Designing a nanobody against a BclA C-terminal domain protein

The surface this nanobody covers is a patch of short strands and neighboring loops, rich in small and polar residues, on a BclA C-terminal domain-containing protein from Candidatus Borkfalkia. Every structure and outcome described here is a computational prediction, not a measurement.

The target sequence is: METLTAYSTPSQVVDTGDPVVFDRTAAQTGTQITHADNSAEIQISQPGTYYAAYNGTAFPQPNASLPETNLLVFTLNGTQITGAATQHVFTTANETSAQSLSSVITVTTTPATLQVVSSGGAFGYSNTSLNIFKIG

The starting nanobody is: QVQLVESGGGLVQPGRSLRLSCAASGYTGSIIGMAWYRQAPGKQRELVASIMFNDRTKYADSVKGRFTISRDNGKNTVYLQMNSLKPEDTAVYYCNVLSSGYWGQGTQVTVSS

The two are predicted to dock like this:
């Protein structure tokens, strides 16, 4: 059984093109999925099929030029994973959005780096988690 | 296999220009973007400029107005046009595919009179 949960509770600001950082690993089984403290990177060391699920809260920054579109994607070694995107259009300054993003991920080349990448502007993120497990 | 090929570094006088290029190959999917970083001796590697292929560019404050990152149309090749070079720009410049562990070997830029 290969599993990992990375998370970060305090808020962080993530600018376009930058990944969401997870400051802790809450749980880990096995050795093929790894994460270092305060890292945006999930490292996968074996080929296979994985399931990843992200949850978090997003919100616009005080100086945002609204309306502003937030897009989150999964990337594997810098390549966007097809179909792994979630979007929200912020229209008011105090709005928050609960976001979820999940995908089956085929890993053929290792080592592989999985990240959650933000775009569309600078956004705040809080109460984030990323769960990954190997399914084949 | 993924390869990053950098070129364009060299020795130039202050006030002059250089253009760096980097091509990423070995990808079968759509990469999200590329970046230039630099590292001077004894200092940490710092972002110089990045380009997300479907979004905006970013620049370090120290290079805004002087450096321009651009992309070869529809390709995984990016350029860094470095104008009005200063001695403080002296560093090894590295190309990176965003959200990956893939880096070029670096190209030296030296700005000296």
């Amino acid at each position: 059984m290969e599993t990992l949960t990375a998370y970060s509770t305090p808020s962080q600001v993530v600018d376009t093109g930058d990944p969401v950082v997870f400051d802790r690993t809450a749980a880990q089984t096995g050795t093929q999925i790894t994460h270092a403290d305060n890292s945006a990177e999930i490292q996968i060391s074996q080929p296979g099929t994985y399931y990843a699920a992200y949850n978090g809260t997003a919100f616009p920054q005080p100086n945002a030029s609204l309306p502003e579109t937030n897009l989150l994607v999964f990337t594997l070694n810098g390549t966007q994973i097809t179909g792994a995107a979630t979007q929200h259009v912020f229209t008011t300054a105090n709005e928050t959005s609960a976001q979820s993003l999940s995908s089956v991920i085929t890993v053929t080349t290792t080592p592989a780096t999985l990240q959650v990448v933000s775009s569309g502007g600078a956004f705040g993120y809080s109460n984030t988690s990323l769960n990954i497990f190997k399914i084949g | 296999q993924v390869q990053l090929v950098e070129s364009g570094g060299g020795l130039v006088q202050p006030g002059r220009s250089l253009r760096l290029s980097c091509a990423a190959s070995g990808y079968t999917g759509s990469i999200i973007g590329m970046a230039w970083y630099r590292q001077a001796p004894g200092k940490q590697r710092e972002l110089v400029a990045s380009i997300m292929f479907n979004d905006r560019t970013k620049y370090a404050d120290s290079v805004k107005g002087r450096f321009t990152i651009s992309r070869d149309n529809g390709k995984n090749t990016v350029y860094l046009q470095m104008n009005s070079l200063k001695p403080e720009d002296t560093a090894v410049y590295y190309c990176n595919v965003l959200s990956s562990g893939y880096w070029g070997q670096g190209t030296q830029v030296t700005v000296s009179s």

Numbering runs sequentially along each chain, without an antibody scheme. Each variant is compared with the parent, the best design so far.

1. What happens when the binder takes I31T and I32L in CDR1, plus Y102T in CDR3? The calculation strongly disfavors the variant and cannot place it reliably. In the parent, I31 grazes target G78 and T79, I32 rests against T75, Q80 and V117, and Y102 hydrogen-bonds to N77. Leucine's different branching or threonine's shorter reach could spoil these contacts, but no swap is tested alone.

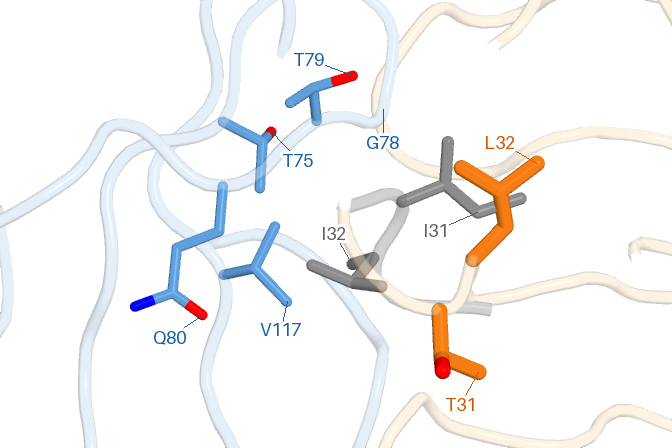
I32L and I31T overlaid on the parent's pose near target T75, G78, T79, Q80 and V117, with old side chains gray, new ones orange and target residues blue. Throughout, dashed lines are the polar contacts of just the one model drawn; some don't hold up in repeat predictions, and the text doesn't count them.

2. How does I31T fare with S99Y in CDR3? This pair is strongly disfavored, and its binding mode is uncertain. The binder's S99 sits against target T75, hydrogen-bonds to Q115 and pairs backbones with G78. Tyrosine may be too large for so close an approach, although I31T could also be responsible.

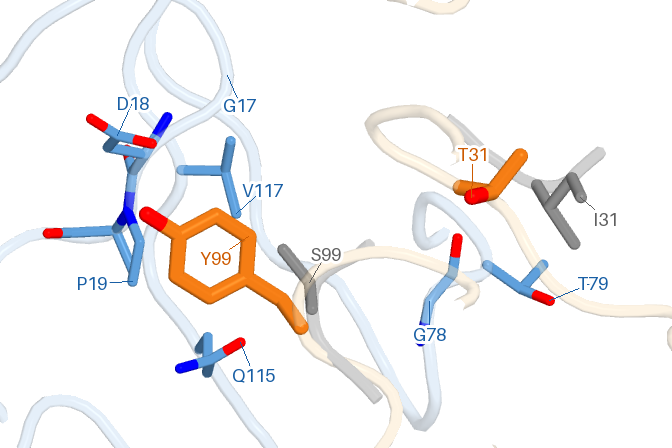
S99Y and I31T overlaid on the parent's pose near target G78, T79, Q115 and V117.

3. What about S30K in CDR1 with R56N in CDR2? The calculation favors this variant, which becomes the parent. Binder position 30 keeps its backbone hydrogen bond to target Q80. N56, like the arginine before it, touches T16 and bonds to the G120 backbone. A smaller, neutral side chain thus appears able to do arginine's job, but these unchanged contacts do not explain the gain.

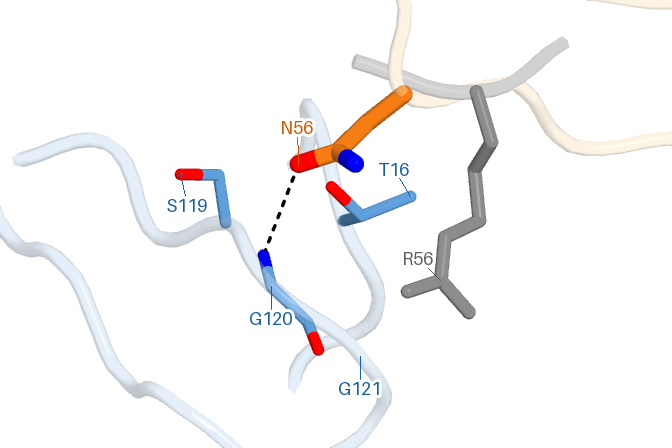
R56N beside target T16, S119, G120 and G121.

4. How does an acidic side chain do there, with N56E? It is favored and carried forward. The binder's E56 keeps asparagine's contacts, adds hydrogen bonds to target T16 and the G121 backbone, and lies against G120. Glutamate's longer reach and hydrogen-bond-accepting carboxylate probably suit this glycine-rich loop, even though binder M52 loses touch with S119.

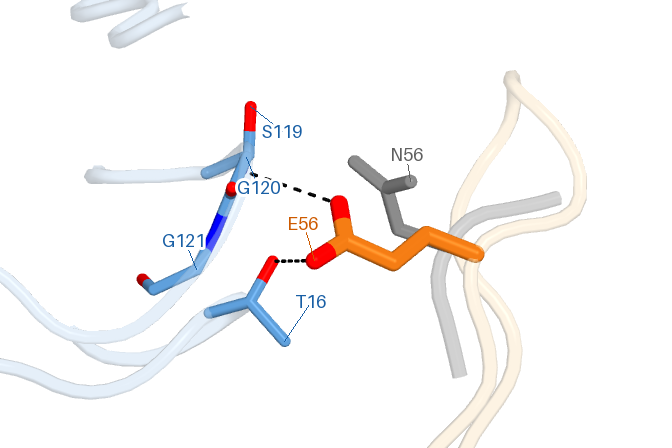
N56E beside target T16, S119, G120 and G121.

5. What does V97Y do in CDR3? On its own, this swap is strongly disfavored, leaving no dependable model of the complex. The binder's V97 only brushes target G78, so there is little contact to lose. More likely, the aromatic ring crowds the interface or disturbs the nanobody's own loop.

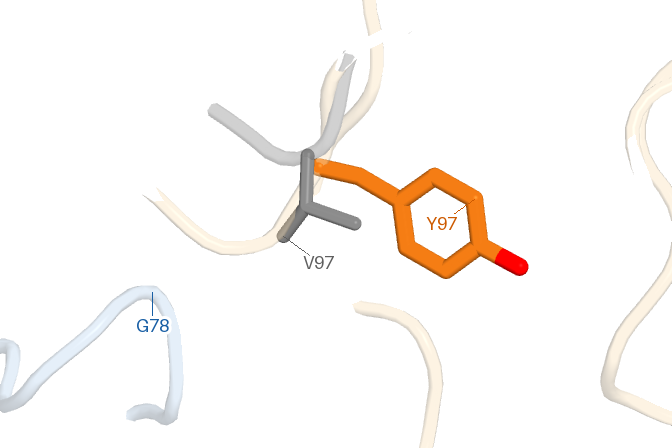
V97Y overlaid on the parent's pose near target G78.

6. How are Y27F in CDR1 and L98W in CDR3 received? The calculation strongly disfavors them and settles on no clear placement. Phenylalanine lacks the hydroxyl that lets binder Y27 bond to the backbone of target N77. L98 lightly touches G17 and G78, where tryptophan may not fit. Either change could matter.

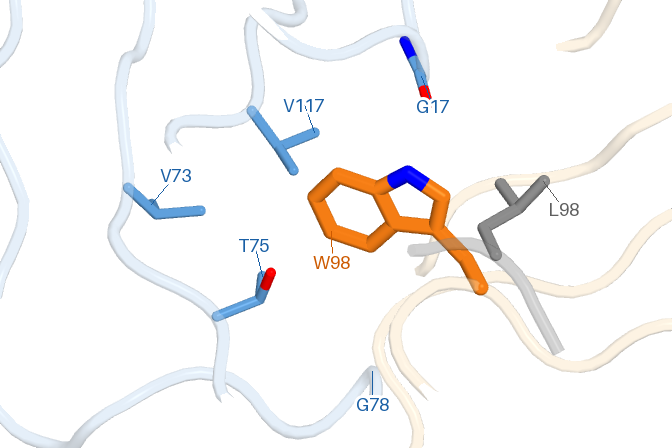
L98W overlaid on the parent's pose near target G17, V73, T75, G78 and V117.

7. What if the binder takes Y27L, V97T and L98Y? The combination is strongly disfavored, with no trustworthy pose. Leucine cannot supply Y27's bond to target N77, threonine makes position 97 polar near G78, and tyrosine enlarges position 98 near G17. Crowding at 98 would fit the previous variant too, but both also alter position 27.

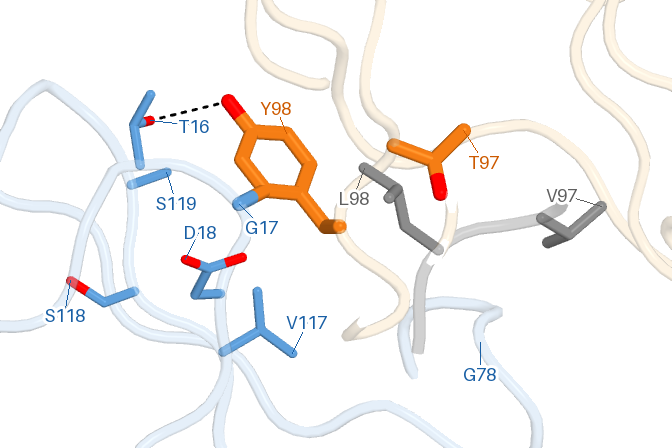
L98Y and V97T near target T16, G17, D18, G78 and V117.

8. How does F53S in CDR2 combine with L98V and S99P? Again the result is strongly disfavored and the placement uncertain. The binder's F53 skims target L71 and Q80, and both serine here and valine at 98 remove hydrophobic surface. Proline has no backbone NH and stiffens the loop, which could break the pairing of position 99 with target G78. Their effects cannot be separated.

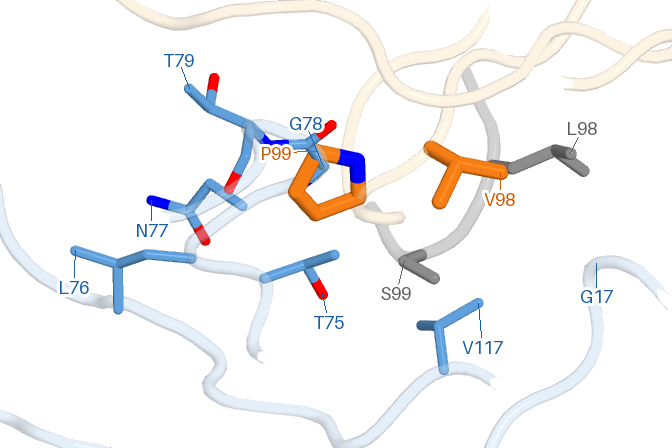
S99P and L98V overlaid on the parent's pose near target G17, T75, N77, G78 and V117.

9. What comes of two leucines, K30L and F53L? The calculation strongly disfavors them and finds no convincing arrangement. Binder K30 bonds to target Q80 through its backbone, which leucine could also do, and F53 makes only light contact with L71 and Q80. These contacts offer little explanation, though the charge or the ring may matter indirectly.

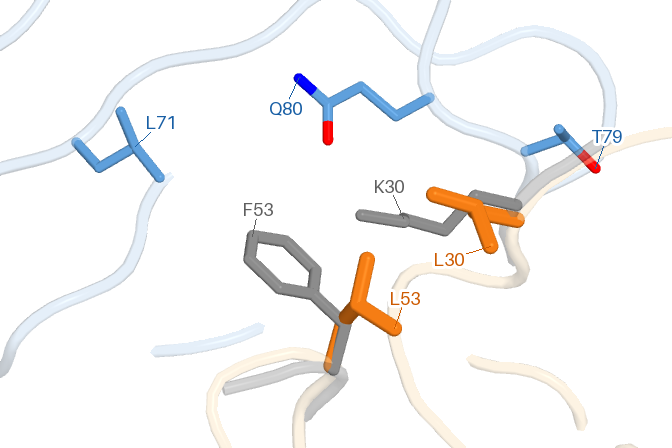
K30L and F53L near target L71, T79 and Q80.

10. What follows from Y27W with S100K in CDR3? The variant is strongly disfavored and cannot be positioned with confidence. In the parent, both binder residues meet target N77, Y27 through a hydrogen bond and S100 through close contact. Two larger side chains may overcrowd that loop.

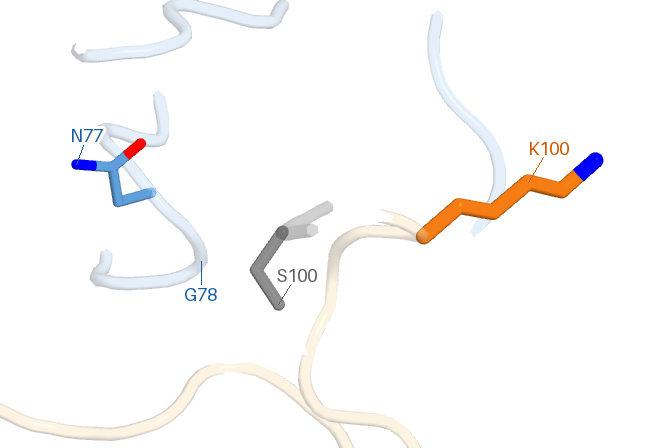
S100K overlaid on the parent's pose near target N77 and G78.

11. What about Y27F with S50N and E56N in CDR2? This variant is favored by the calculation and becomes the parent. Binder F27 gives up the bond to target N77, only grazing N77 and T79. S50 has no steady contact, whereas the longer N50 bonds to the T16 backbone. N56 trades glutamate's contacts for a hydrogen bond to S119. Elsewhere, binder I31 gains a backbone bond to Q80, I32 meets T79 and F53 settles against L71, while S100 and Y102 stop resting against N77. The gain may reflect this overall reseating, and no single swap can claim it. F27 is tolerated here, which casts suspicion on L98W in variant 6.

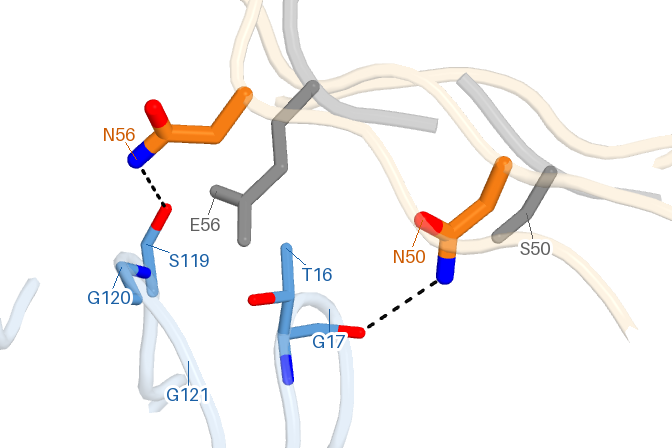
E56N and S50N beside target T16, G17, S119, G120 and G121.

12. How do two threonines in CDR2, M52T and N56T, compare? They are strongly disfavored. Binder position 52 shifts its contact from target G17 to S119, and T56 lies against T16 and G120 without asparagine's bond to S119. F27 gains contact with T79, but I31 loses its bond to Q80 and I32 its close fit with G78 and T79. The short, branched side chains may seat CDR2 differently and so loosen CDR1.

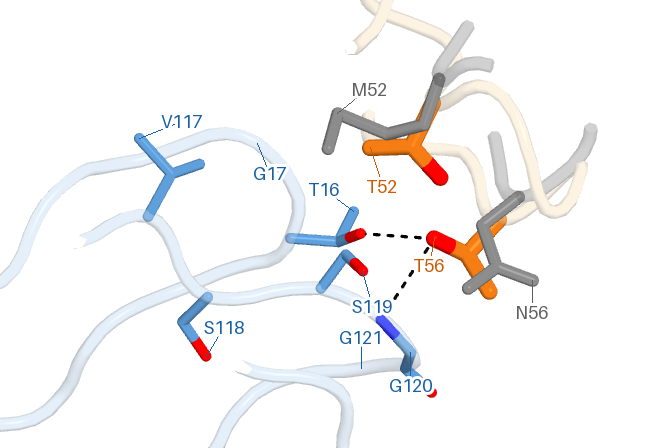
M52T and N56T beside target T16, G17, S119 and G120.

13. What happens with K30S and M52N? The calculation strongly disfavors the pair and gives no reliable complex. Serine at binder position 30 makes the backbone bond to target Q80 in the starting design, so M52N is the likelier cause. A short polar amide may be a poor substitute for flexible, nonpolar methionine against G17.

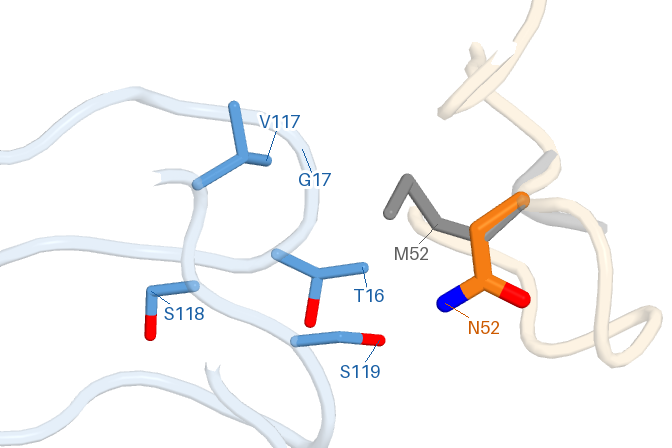
M52N overlaid on the parent's pose near target T16, G17, V117 and S119.

14. What does S99A change? The calculation neither favors nor disfavors it, and the parent keeps serine. The binder's A99 loses the hydrogen bond to target Q115 but retains the backbone pairing with G78. The hydroxyl therefore seems dispensable. Together with the tyrosine and proline variants, this suggests that small size and an available backbone matter more.

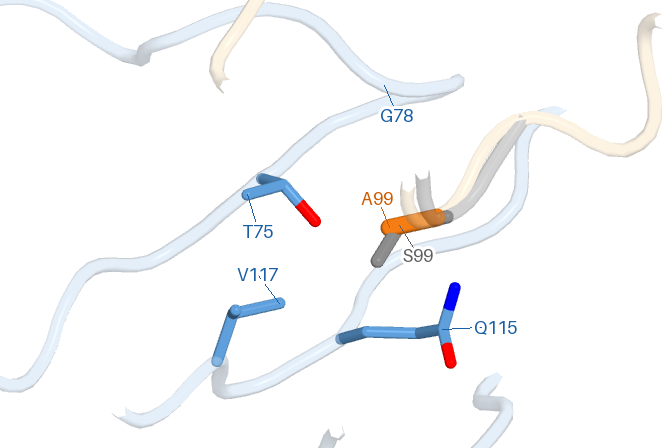
S99A beside target T75, G78, Q115 and V117.

15. What if K30S and M52N are joined by N50S? This variant is strongly disfavored, and its pose remains unresolved. Beyond replacing the methionine against target G17, it removes the binder amide that bonds to the T16 backbone. Both serines occur in the starting design, so suspicion again falls on M52N, although it is never tested alone.

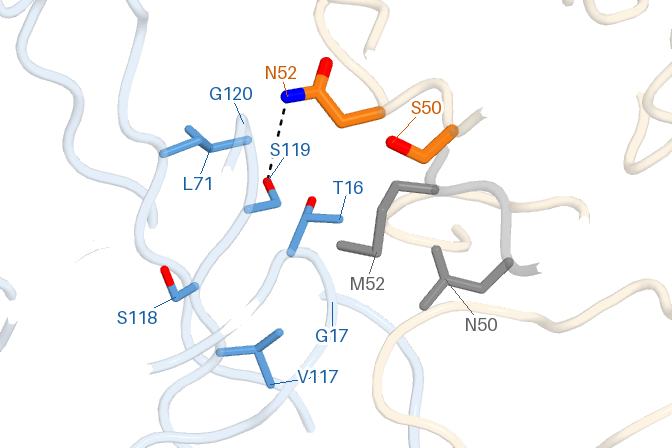
M52N and N50S near target T16, G17, V117, S119 and G120.

The best design overall is variant 11, which carries Y27F, S30K, S50N and R56N relative to the start. The calculation strongly favors it over the starting nanobody and models its interface with confidence.

Its sequence is: QVQLVESGGGLVQPGRSLRLSCAASGFTGKIIGMAWYRQAPGKQRELVANIMFNDNTKYADSVKGRFTISRDNGKNTVYLQMNSLKPEDTAVYYCNVLSSGYWGQGTQVTVSS

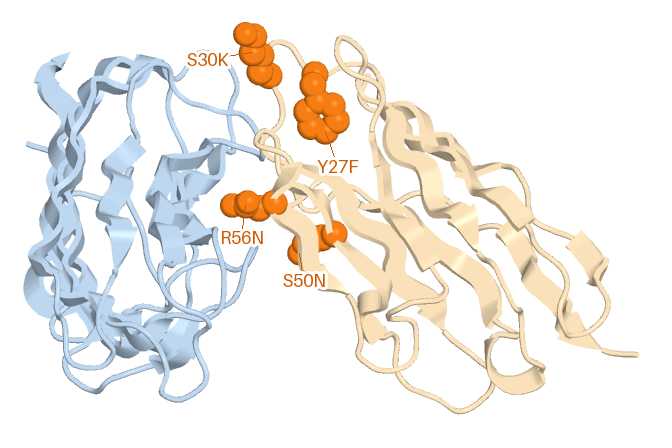
The final complex, with the target pale blue, the binder pale orange and side chains that differ from the start as orange spheres.

On this target, the predictions favor backbone pairing supported by modest hydrophobic contacts. Binder K30 and I31 make backbone bonds to target Q80, while I32 and S99 pair with G78. I32 also covers T75, T79 and V117, F53 lies against L71, V73 and Q80, and M52 rests on G17. Keeping these nonpolar side chains, with serine or alanine at 99, fits the results best.

The target's loops around T16 and S119 appear to want polar partners. Binder N50 bonds to the T16 backbone, and K58, never varied, does likewise while forming a salt bridge with D18. Position 56 accepts glutamate or asparagine, depending on the accompanying swaps.

The predictions argue against tyrosine at binder position 97. Less certainly, because those swaps come in combinations, they also argue against aromatic rings at 98 or 99, proline at 99, short polar residues at 52, and replacing I31, I32 or F53.